Engineer: The target is a DUF3572 domain-containing protein: MISEKEQAEQLAASALSWIAQDPDRLGRFLAICGVGPAEIRERVGDPAFMGGILDFLLAHEPDLIEFAEWAGVEPSFPMQIRPALPGGEDYHYS

The starting antibody Fv, numbered sequentially along each chain, is: VH: EVQLVQSGAELKKPGESLKISCKASGYDLFYSTVVWVRQMPGEGLEWMGSIHFIKSDTRYSLSFEGRVTFSVDKSTTTAYLQWSSLKVSDSAIYYCARLKKLSRREIYYDPWGQGTLVTVSS VL: DIVMTQSPSSLSASVGDRVTITCRASQSISNTVNWYQQKPGKAPKVLIYAADKLASGIPSRFSGSGSGSHFTLTISSLQPEDFATYYCQEIDSNGVATFGQGTKVEIK

Backbone model:
């Protein structure tokens, strides 16, 4: 029904909602991405930024697992869908 | 102190359009899903549907699909409920609420807006 | 679709009484059942979430229990401010919800 790109964007948006609920998690995300809270609002339309949100999850397995449980998705799904967004060409099946 | 502030009461005639609003005071709905709930006079609570600000993804109850439209304005962080053509049977109180999700199983509505009374009469 | 049926539809009680309200789902569901209190002219307020967890700021006289298709809200010692209408709610992981029809608790 929806494209893989659209699925990846929706997953990234869900991830951002999850990140924003916990101040420590949000602080780590902002620090790693080098952005302020106001910049998130303008960047959520950018597929490259949305890919960056998935990269944040993929870089830290405990966050990935916790998010996957919270969202009700398989822990492998963020890596599987990551290539649908810019910058995801380096991820491989394992 | 955090609450959702809804637009004021409306008195309308059948066939007119209407758009009512829901906006947070004291926090940012931008990361949230907003739900809409109807309460008919003297009746219980009825889930109408929801909209997520970032995804703009909507879910409608079967009873309300095609009858109402949910939308958001990301720049003002405001959620909207809209009718293109009101009926007398649309007379009710309409609440917005934030979907709070702590985990997969810890999901509830908090906070709620104060409600918008919509009266449709000929 | 899941139908949530509350009982009783109304009850009369005195201050100090133990009050029990039940909510039956039309099929077995997970423990994502919430309880809300609504006073006349006011928005609902969450009391209990996830069947048995007390919401922030809610007095400990309120408790929830149940699993499967049967869920219960209990007020251990009714207070004057507890006269209100109570709603159960089933909700899924996406926030799709069904409310019970409500139980009005009145002063005797």
């Amino acid at each position: 029904m929806i494209s893989e790109k659209e699925q990846a964007e929706q997953l990234a948006a869900s991830a951002l909602s999850w990140i924003a609920q916990d101040p420590d998690r949000l602080g780590r995300f902002l620090a790693i991405c080098g952005v302020g809270p106001a910049e998130i609002r303008e960047r959520v339309g950018d597929p490259a930024f949305m890919g960056g949100i998935l990269d944040f999850l993929l870089a830290h397995e405990p966050d990935l697992i916790e998010f996957a449980e919270w969202a009700g998705v398989e822990p492998s799904f963020p890596m599987q869908i990551r290539p649908a967004l810019p910058g995801g060409e380096d991820y491989h099946y394992s | 102190e955090v609450q959702l502030v809804q637009s004021g009461a409306e008195l309308k005639k059948p066939g007119e359009s209407l758009k009512i609003s829901c906006k947070a005071s004291g926090y940012d709905l931008f990361y949230s899903t907003v739900v809409w709930v109807r309460q008919m006079p003297g009746e219980g609570l009825e889930w109408m549907g929801s909209i997520h600000f970032i995804k703009s993804d909507t879910r409608y109850s079967l009873s309300f699909e095609g009858r109402v439209t949910f939308s958001v304005d990301k720049s003002t962080t405001t959620a909207y409920l809209q009718w293109s053509s009101l009926k007398v049977s649309d007379s009710a109180i309409y609440y917005c609420a934030r979907l709070k999700k702590l985990s997969r199983r810890e999901i509830y509505y908090d906070p709620w807006g104060q409600g918008t009374l919509v009266t449709v009469s000929s | 679709d899941i139908v949530m049926t509350q009982s009783p539809s109304s009850l009369s009680a005195s201050v100090g009484d133990r009050v029990t309200i039940t909510c039956r789902a039309s099929q077995s569901i997970s423990n994502t059942v919430n309880w809300y209190q609504q006073k006349p002219g006011k928005a609902p307020k969450v009391l209990i979430y996830a069947a048995d967890k007390l919401a922030s700021g809610i007095p400990s006289r309120f408790s929830g229990s149940g699993s499967g298709s049967h869920f219960t809200l209990t007020i251990s010692s009714l207070q004057p401010e507890d006269f209100a209408t109570y709603y159960c709610q089933e909700i899924d992981s996406n926030g799709v919800a069904t409310f019970g029809q409500g139980t009005k608790v009145e002063i005797k």

Analyst: Every structure here, and every gain, loss or lack of change, is a computed estimate rather than a measurement.

Engineer: What does the first step, VH D28N/F30S/K101Q, do?

Analyst: Predicted affinity is much lower. In the start, our baseline, VH Asp28 forms a salt bridge with target Arg41, VH Phe30 lies against Arg41 and Val44, and VH Lys101 hydrogen-bonds with target Gln21 and Trp70. The variant cannot be placed reliably, so blaming the lost charge or ring is an inference.

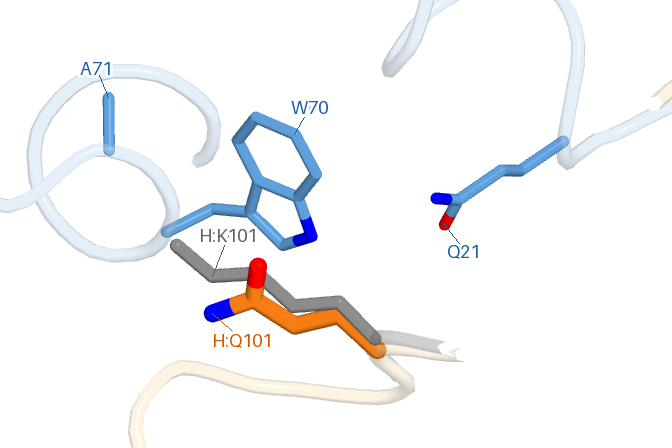
VH K101Q is overlaid on the baseline pose, with the old side chain gray, the new one orange, and target Gln21, Trp70 and Ala71 blue. Each close-up shows one of several predicted models, with close polar atoms joined by dashes; the text counts only contacts that most of the models share.

Engineer: What about VH F30Y/Y31F/L102G?

Analyst: The calculation strongly disfavors it. Baseline VH Tyr31 rests on target Leu16, Ala20 and Ile40, while VH Leu102 grazes target Trp70. No dependable pose emerges. A hydroxyl at VH 30 may fit poorly, or glycine may loosen CDR-H3.

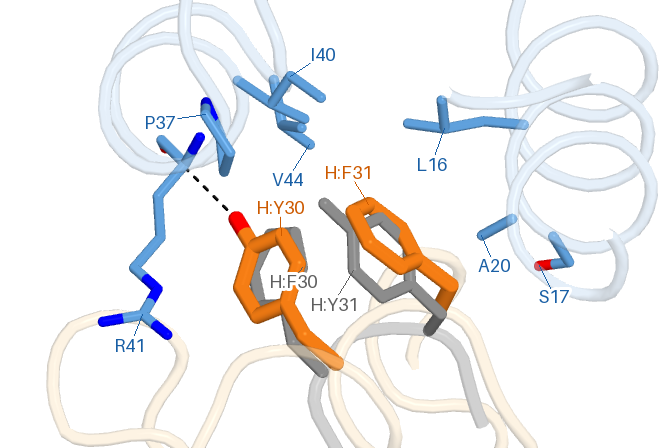
VH F30Y/Y31F appears with target Leu16, Ala20, Ile40, Arg41 and Val44.

Engineer: And VH D28A/I54V/R104G?

Analyst: It is far inferior by the score, with no trustworthy pose. Alanine cannot keep the salt bridge to target Arg41, valine shortens the side chain touching target Ala13, Leu16 and Val44, and glycine removes the one beside target Gly72. Any of these could matter.

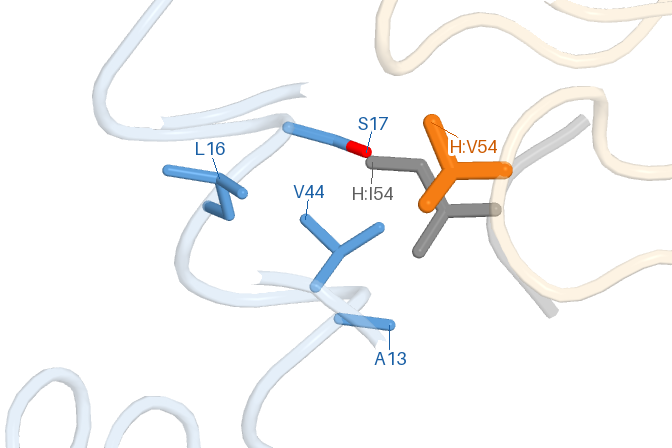
VH I54V is set on the baseline pose beside target Ala13, Leu16, Ser17 and Val44.

Engineer: How does VH D28N/L102K fare?

Analyst: Predicted affinity decreases sharply, and the new contacts are uncertain. Asparagine has roughly the shape of aspartate but no charge to pair with target Arg41. That may explain it, although the added lysine could also contribute.

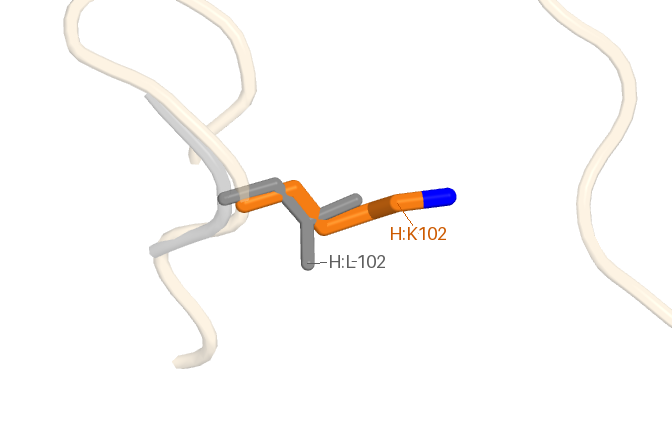
VH L102K is shown on the baseline pose, with no target residue near enough to draw.

Engineer: What happens with VH D28I/Y31H/S103N?

Analyst: It is predicted to be highly deleterious, and no reliable complex results. Target Arg41 again loses its acidic partner, and the more polar histidine may suit the patch around target Leu16 poorly. Baseline VH Ser103 only brushes target Trp70.

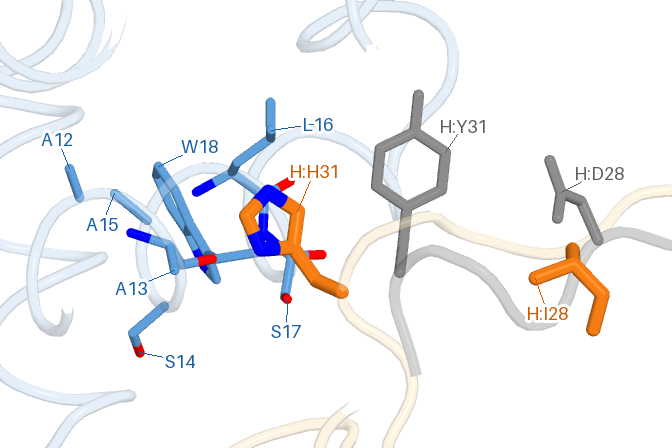
VH D28I/Y31H is overlaid on the baseline pose with target Ala12 through Trp18.

Engineer: And VH Y31F/K101S/E106K?

Analyst: Predicted affinity is lower, so the start remains the baseline. VH Lys101 lies against target Trp70, a contact the short serine may not reproduce, while VH Glu106 has no lasting contact. Without a credible pose, the cause stays open.

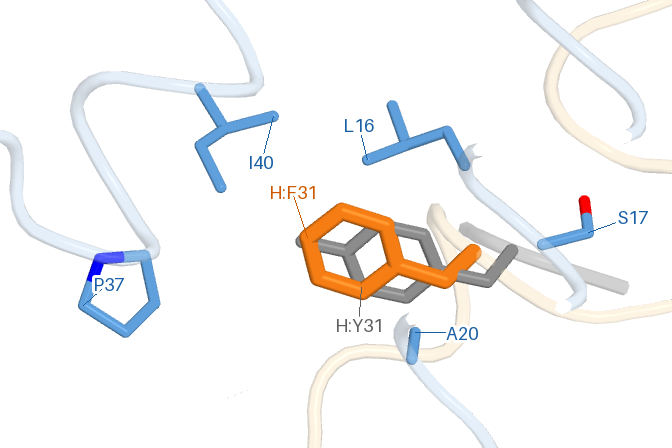
VH Y31F appears with target Leu16, Ser17, Ala20, Pro37 and Ile40.

Engineer: What does VH S32Y/H52F/R104H give?

Analyst: Predicted affinity increases, and this becomes the baseline. VH Tyr32 reaches target Gln21, where serine had no steady contact. VH Phe52 trades histidine's hydrogen bond to target Ser17 for packing on Ala13, Ser14 and Ser17, small helical residues that a flat ring can cover.

VH His104 stays against target Gly72, hydrogen-bonds to the backbone of target Glu69, and pairs backbone to backbone with target Trp70. Meanwhile, VH Lys101 loses its bonds to target Gln21 and the Trp70 backbone. No single substitution can take the credit.

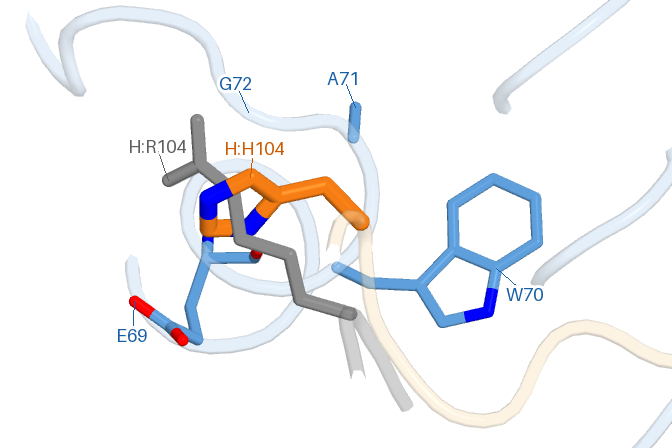
VH R104H is shown with target Glu69, Trp70, Ala71 and Gly72.

Engineer: From there, what about VH F52E/H104K?

Analyst: It is heavily disfavored by the calculation, and its placement is unresolved. Glutamate puts a charge where the ring covers target Ala13, which is plausibly costly, and lysine may not reproduce histidine's hydrogen bonds.

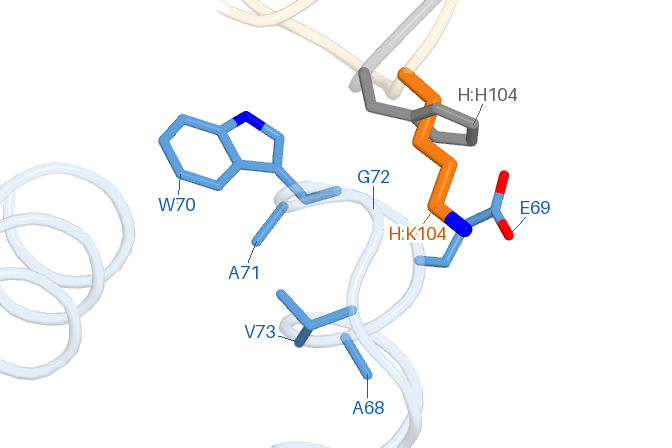
VH H104K is laid on the baseline pose near target Ala68 through Val73.

Engineer: And VH F30Q/S103F?

Analyst: Predicted affinity is far lower. With no firm pose, I can only infer that glutamine replaces the ring against target Arg41 and Val44 poorly, or that the new phenylalanine crowds target Trp70.

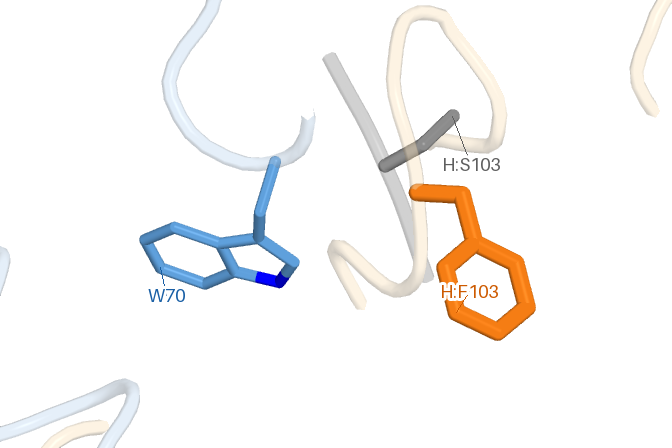
VH S103F is placed on the baseline pose beside target Trp70.

Engineer: How does VH F30I/Y31F/F52I compare?

Analyst: By the score it is greatly inferior, and its contacts cannot be assigned. Isoleucine keeps VH 30 and 52 hydrophobic, so flat shape may matter against target Arg41 or the helix around Ala13, though neither substitution is isolated.

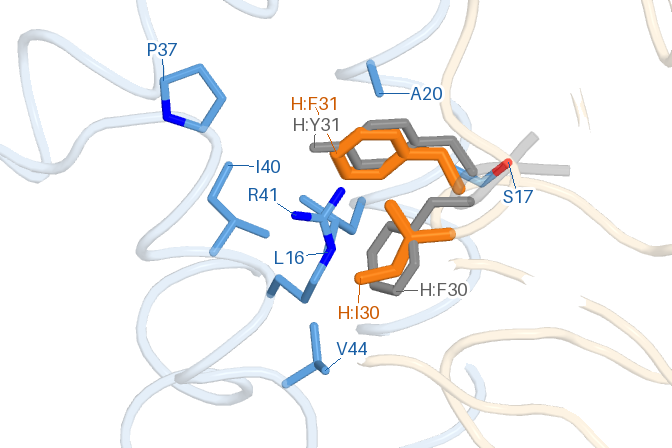
VH F30I/Y31F is drawn with target Leu16, Ala20, Ile40, Arg41 and Val44.

Engineer: What comes of VH I54K/K101V/L102W?

Analyst: Predicted affinity decreases steeply, with no convincing pose. Baseline VH Ile54 sits among target Ala13, Leu16, Ser17 and Val44, a largely nonpolar site that probably disfavors a charge. The branched valine and bulky tryptophan could also disturb the fit at target Trp70.

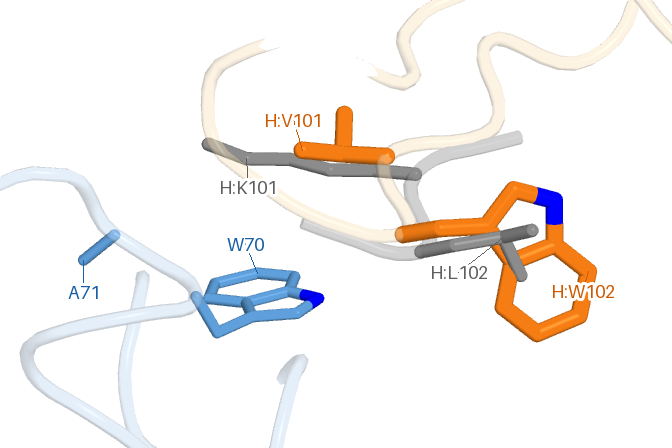
VH K101V/L102W is overlaid on the baseline pose with target Trp70 and Ala71.

Engineer: And VH Y31W/F52L/K101Y?

Analyst: This step is predicted to be strongly deleterious. It removes the ring covering target Ala13 and Ser14 and adds bulk near target Leu16 and Trp70. The modelled complex is too uncertain to show which matters.

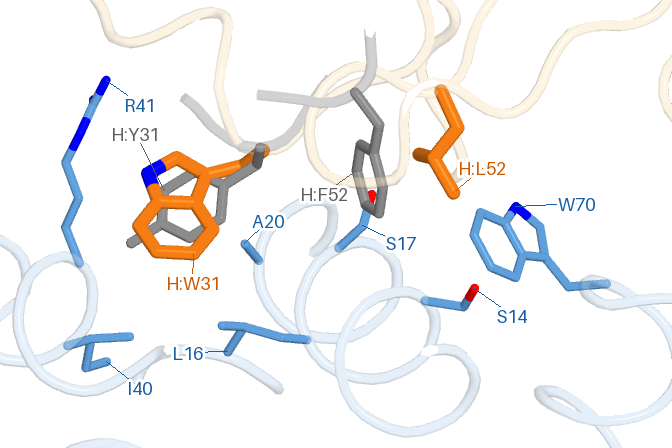
VH Y31W/F52L appears with target residues including Ser14, Leu16, Ser17, Ala20 and Ile40.

Engineer: What about VH Y31W/Y32T/K55M?

Analyst: It is predicted to be about neutral, so the baseline stays. VH Trp31 keeps tyrosine's packing and its backbone hydrogen bond to target Ser17, suggesting that tryptophan alone does not explain the previous step. VH Thr32 gives up target Gln21. VH Met55 still touches target Ala13 but lacks the baseline lysine's salt bridge to Glu9, and VH Lys74 loses its backbone bond to target Arg41. These losses may be minor or offset.

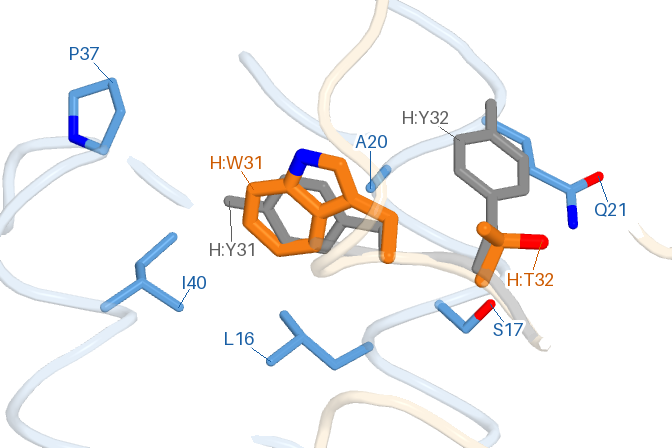
VH Y31W/Y32T is shown with target Leu16, Ser17, Ala20, Gln21 and Ile40.

Engineer: How does VH F30T/Y31R/F52Y do?

Analyst: Predicted affinity is much lower, and no pose is dependable. Possible causes are the lost ring against target Arg41, a charge on the nonpolar patch of target Leu16, Ala20 and Ile40, and an extra hydroxyl near target Ala13.

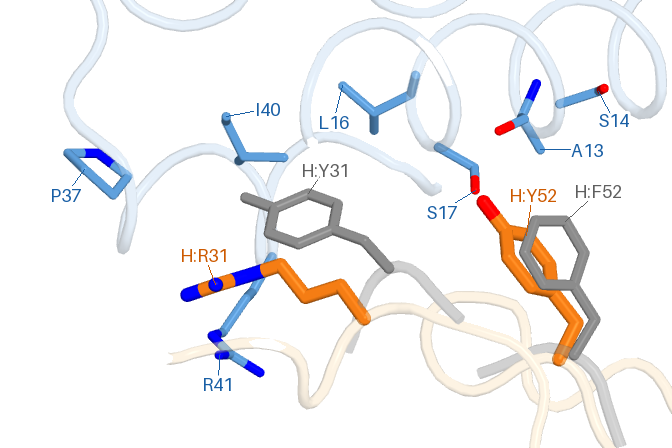
VH Y31R/F52Y is set on the baseline pose with target Ala13, Ser14, Leu16, Ser17 and Ile40.

Engineer: And VH Y31F/H104R?

Analyst: The calculation favors it, and both substitutions enter the baseline. VH Phe31 keeps tyrosine's contacts, since the bond to target Ser17 uses the backbone and needs no hydroxyl. VH Arg104 loses histidine's bonds and only skims target Glu69, Trp70 and Gly72. VH Lys101 regains its bond to the target Trp70 backbone, while VH Lys74 loses its bond to target Arg41. These contacts do not clearly explain the gain.

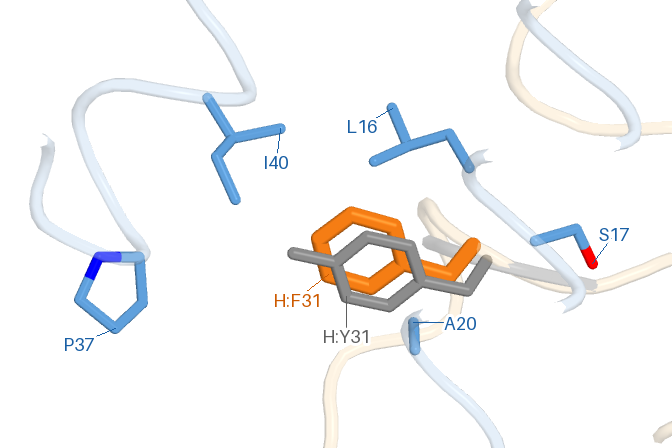
VH Y31F is drawn beside target Leu16, Ser17, Ala20, Pro37 and Ile40.

Engineer: What about VH F31Y/K55L with VL G95L?

Analyst: Predicted affinity is higher, and all three are carried forward. VH Tyr31 makes the same contacts as phenylalanine. VH Leu55 gives up the salt bridge to target Glu9, keeps Ala13 and adds Gln10, so nonpolar packing may suit this end of the helix. VL 95 has no steady target contact before or after, though an indirect contribution remains possible.

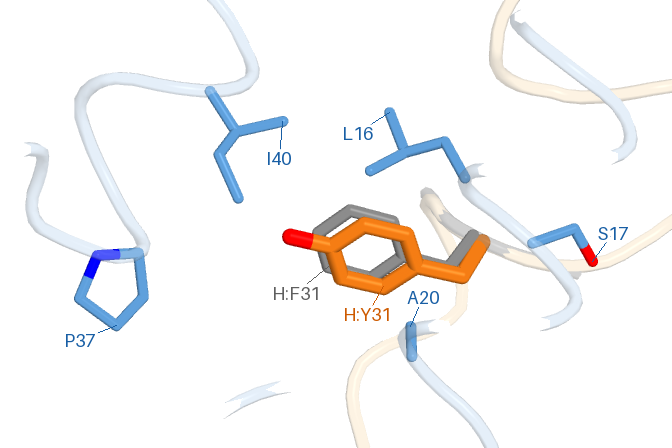
VH F31Y appears with target Leu16, Ser17, Ala20, Pro37 and Ile40.

Engineer: And VH Y31F/D57S/Y108K?

Analyst: Predicted affinity is essentially unchanged, and the baseline stands. VH Phe31 again preserves the contacts, VH Ser57 loses only a glancing touch on target Gln10, and VH 108 has no steady contact either way. VH Arg104 gains a backbone-to-backbone bond with target Trp70, without net benefit.

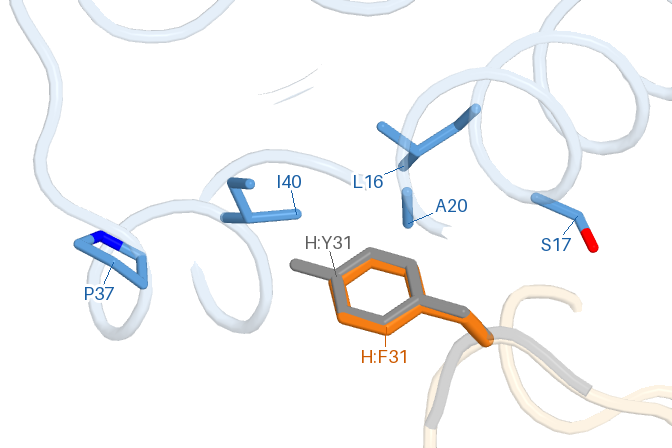
VH Y31F is shown against target Leu16, Ser17, Ala20, Pro37 and Ile40.

Engineer: Which design is best overall?

Analyst: The one carrying VH S32Y/H52F/K55L and VL G95L. It is far superior to the start by the score, with a confidently predicted interface: VH: EVQLVQSGAELKKPGESLKISCKASGYDLFYYTVVWVRQMPGEGLEWMGSIFFILSDTRYSLSFEGRVTFSVDKSTTTAYLQWSSLKVSDSAIYYCARLKKLSRREIYYDPWGQGTLVTVSS VL: DIVMTQSPSSLSASVGDRVTITCRASQSISNTVNWYQQKPGKAPKVLIYAADKLASGIPSRFSGSGSGSHFTLTISSLQPEDFATYYCQEIDSNLVATFGQGTKVEIK

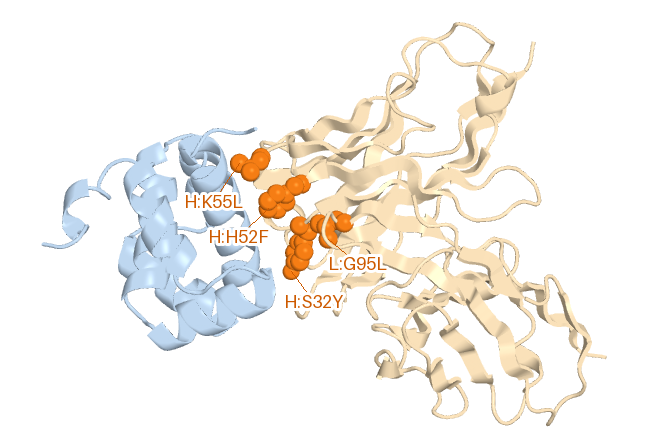
The final complex shows the target in pale blue and the binder in pale orange, with side chains that differ from the start as orange spheres.

Engineer: What does this target want from a binder?

Analyst: The predictions favor aromatic and nonpolar side chains over its helices: VH Phe30 on target Arg41 and Val44, VH Phe52 on target Ala13, Ser14 and Ser17, and VH Ile54 and Leu55 around target Ala13. VH 31 covers target Leu16, Ala20 and Ile40 with tyrosine, phenylalanine or, in one variant, tryptophan. VH Tyr32 on target Gln21 appears more dispensable.

They also favor keeping two polar anchors. VH Asp28 pairs with target Arg41, supported by framework VH Lys74 and Thr77, and the long VH Lys101 packs and hydrogen-bonds with target Trp70. Nearby, VH 104 accommodates arginine or histidine.

The calculations disfavor combinations that remove the acid at VH 28, replace phenylalanine at VH 30 or 52, replace VH Lys101, or put a charge at VH 31, 52 or 54. Because every step combines substitutions, each of these preferences is an inference.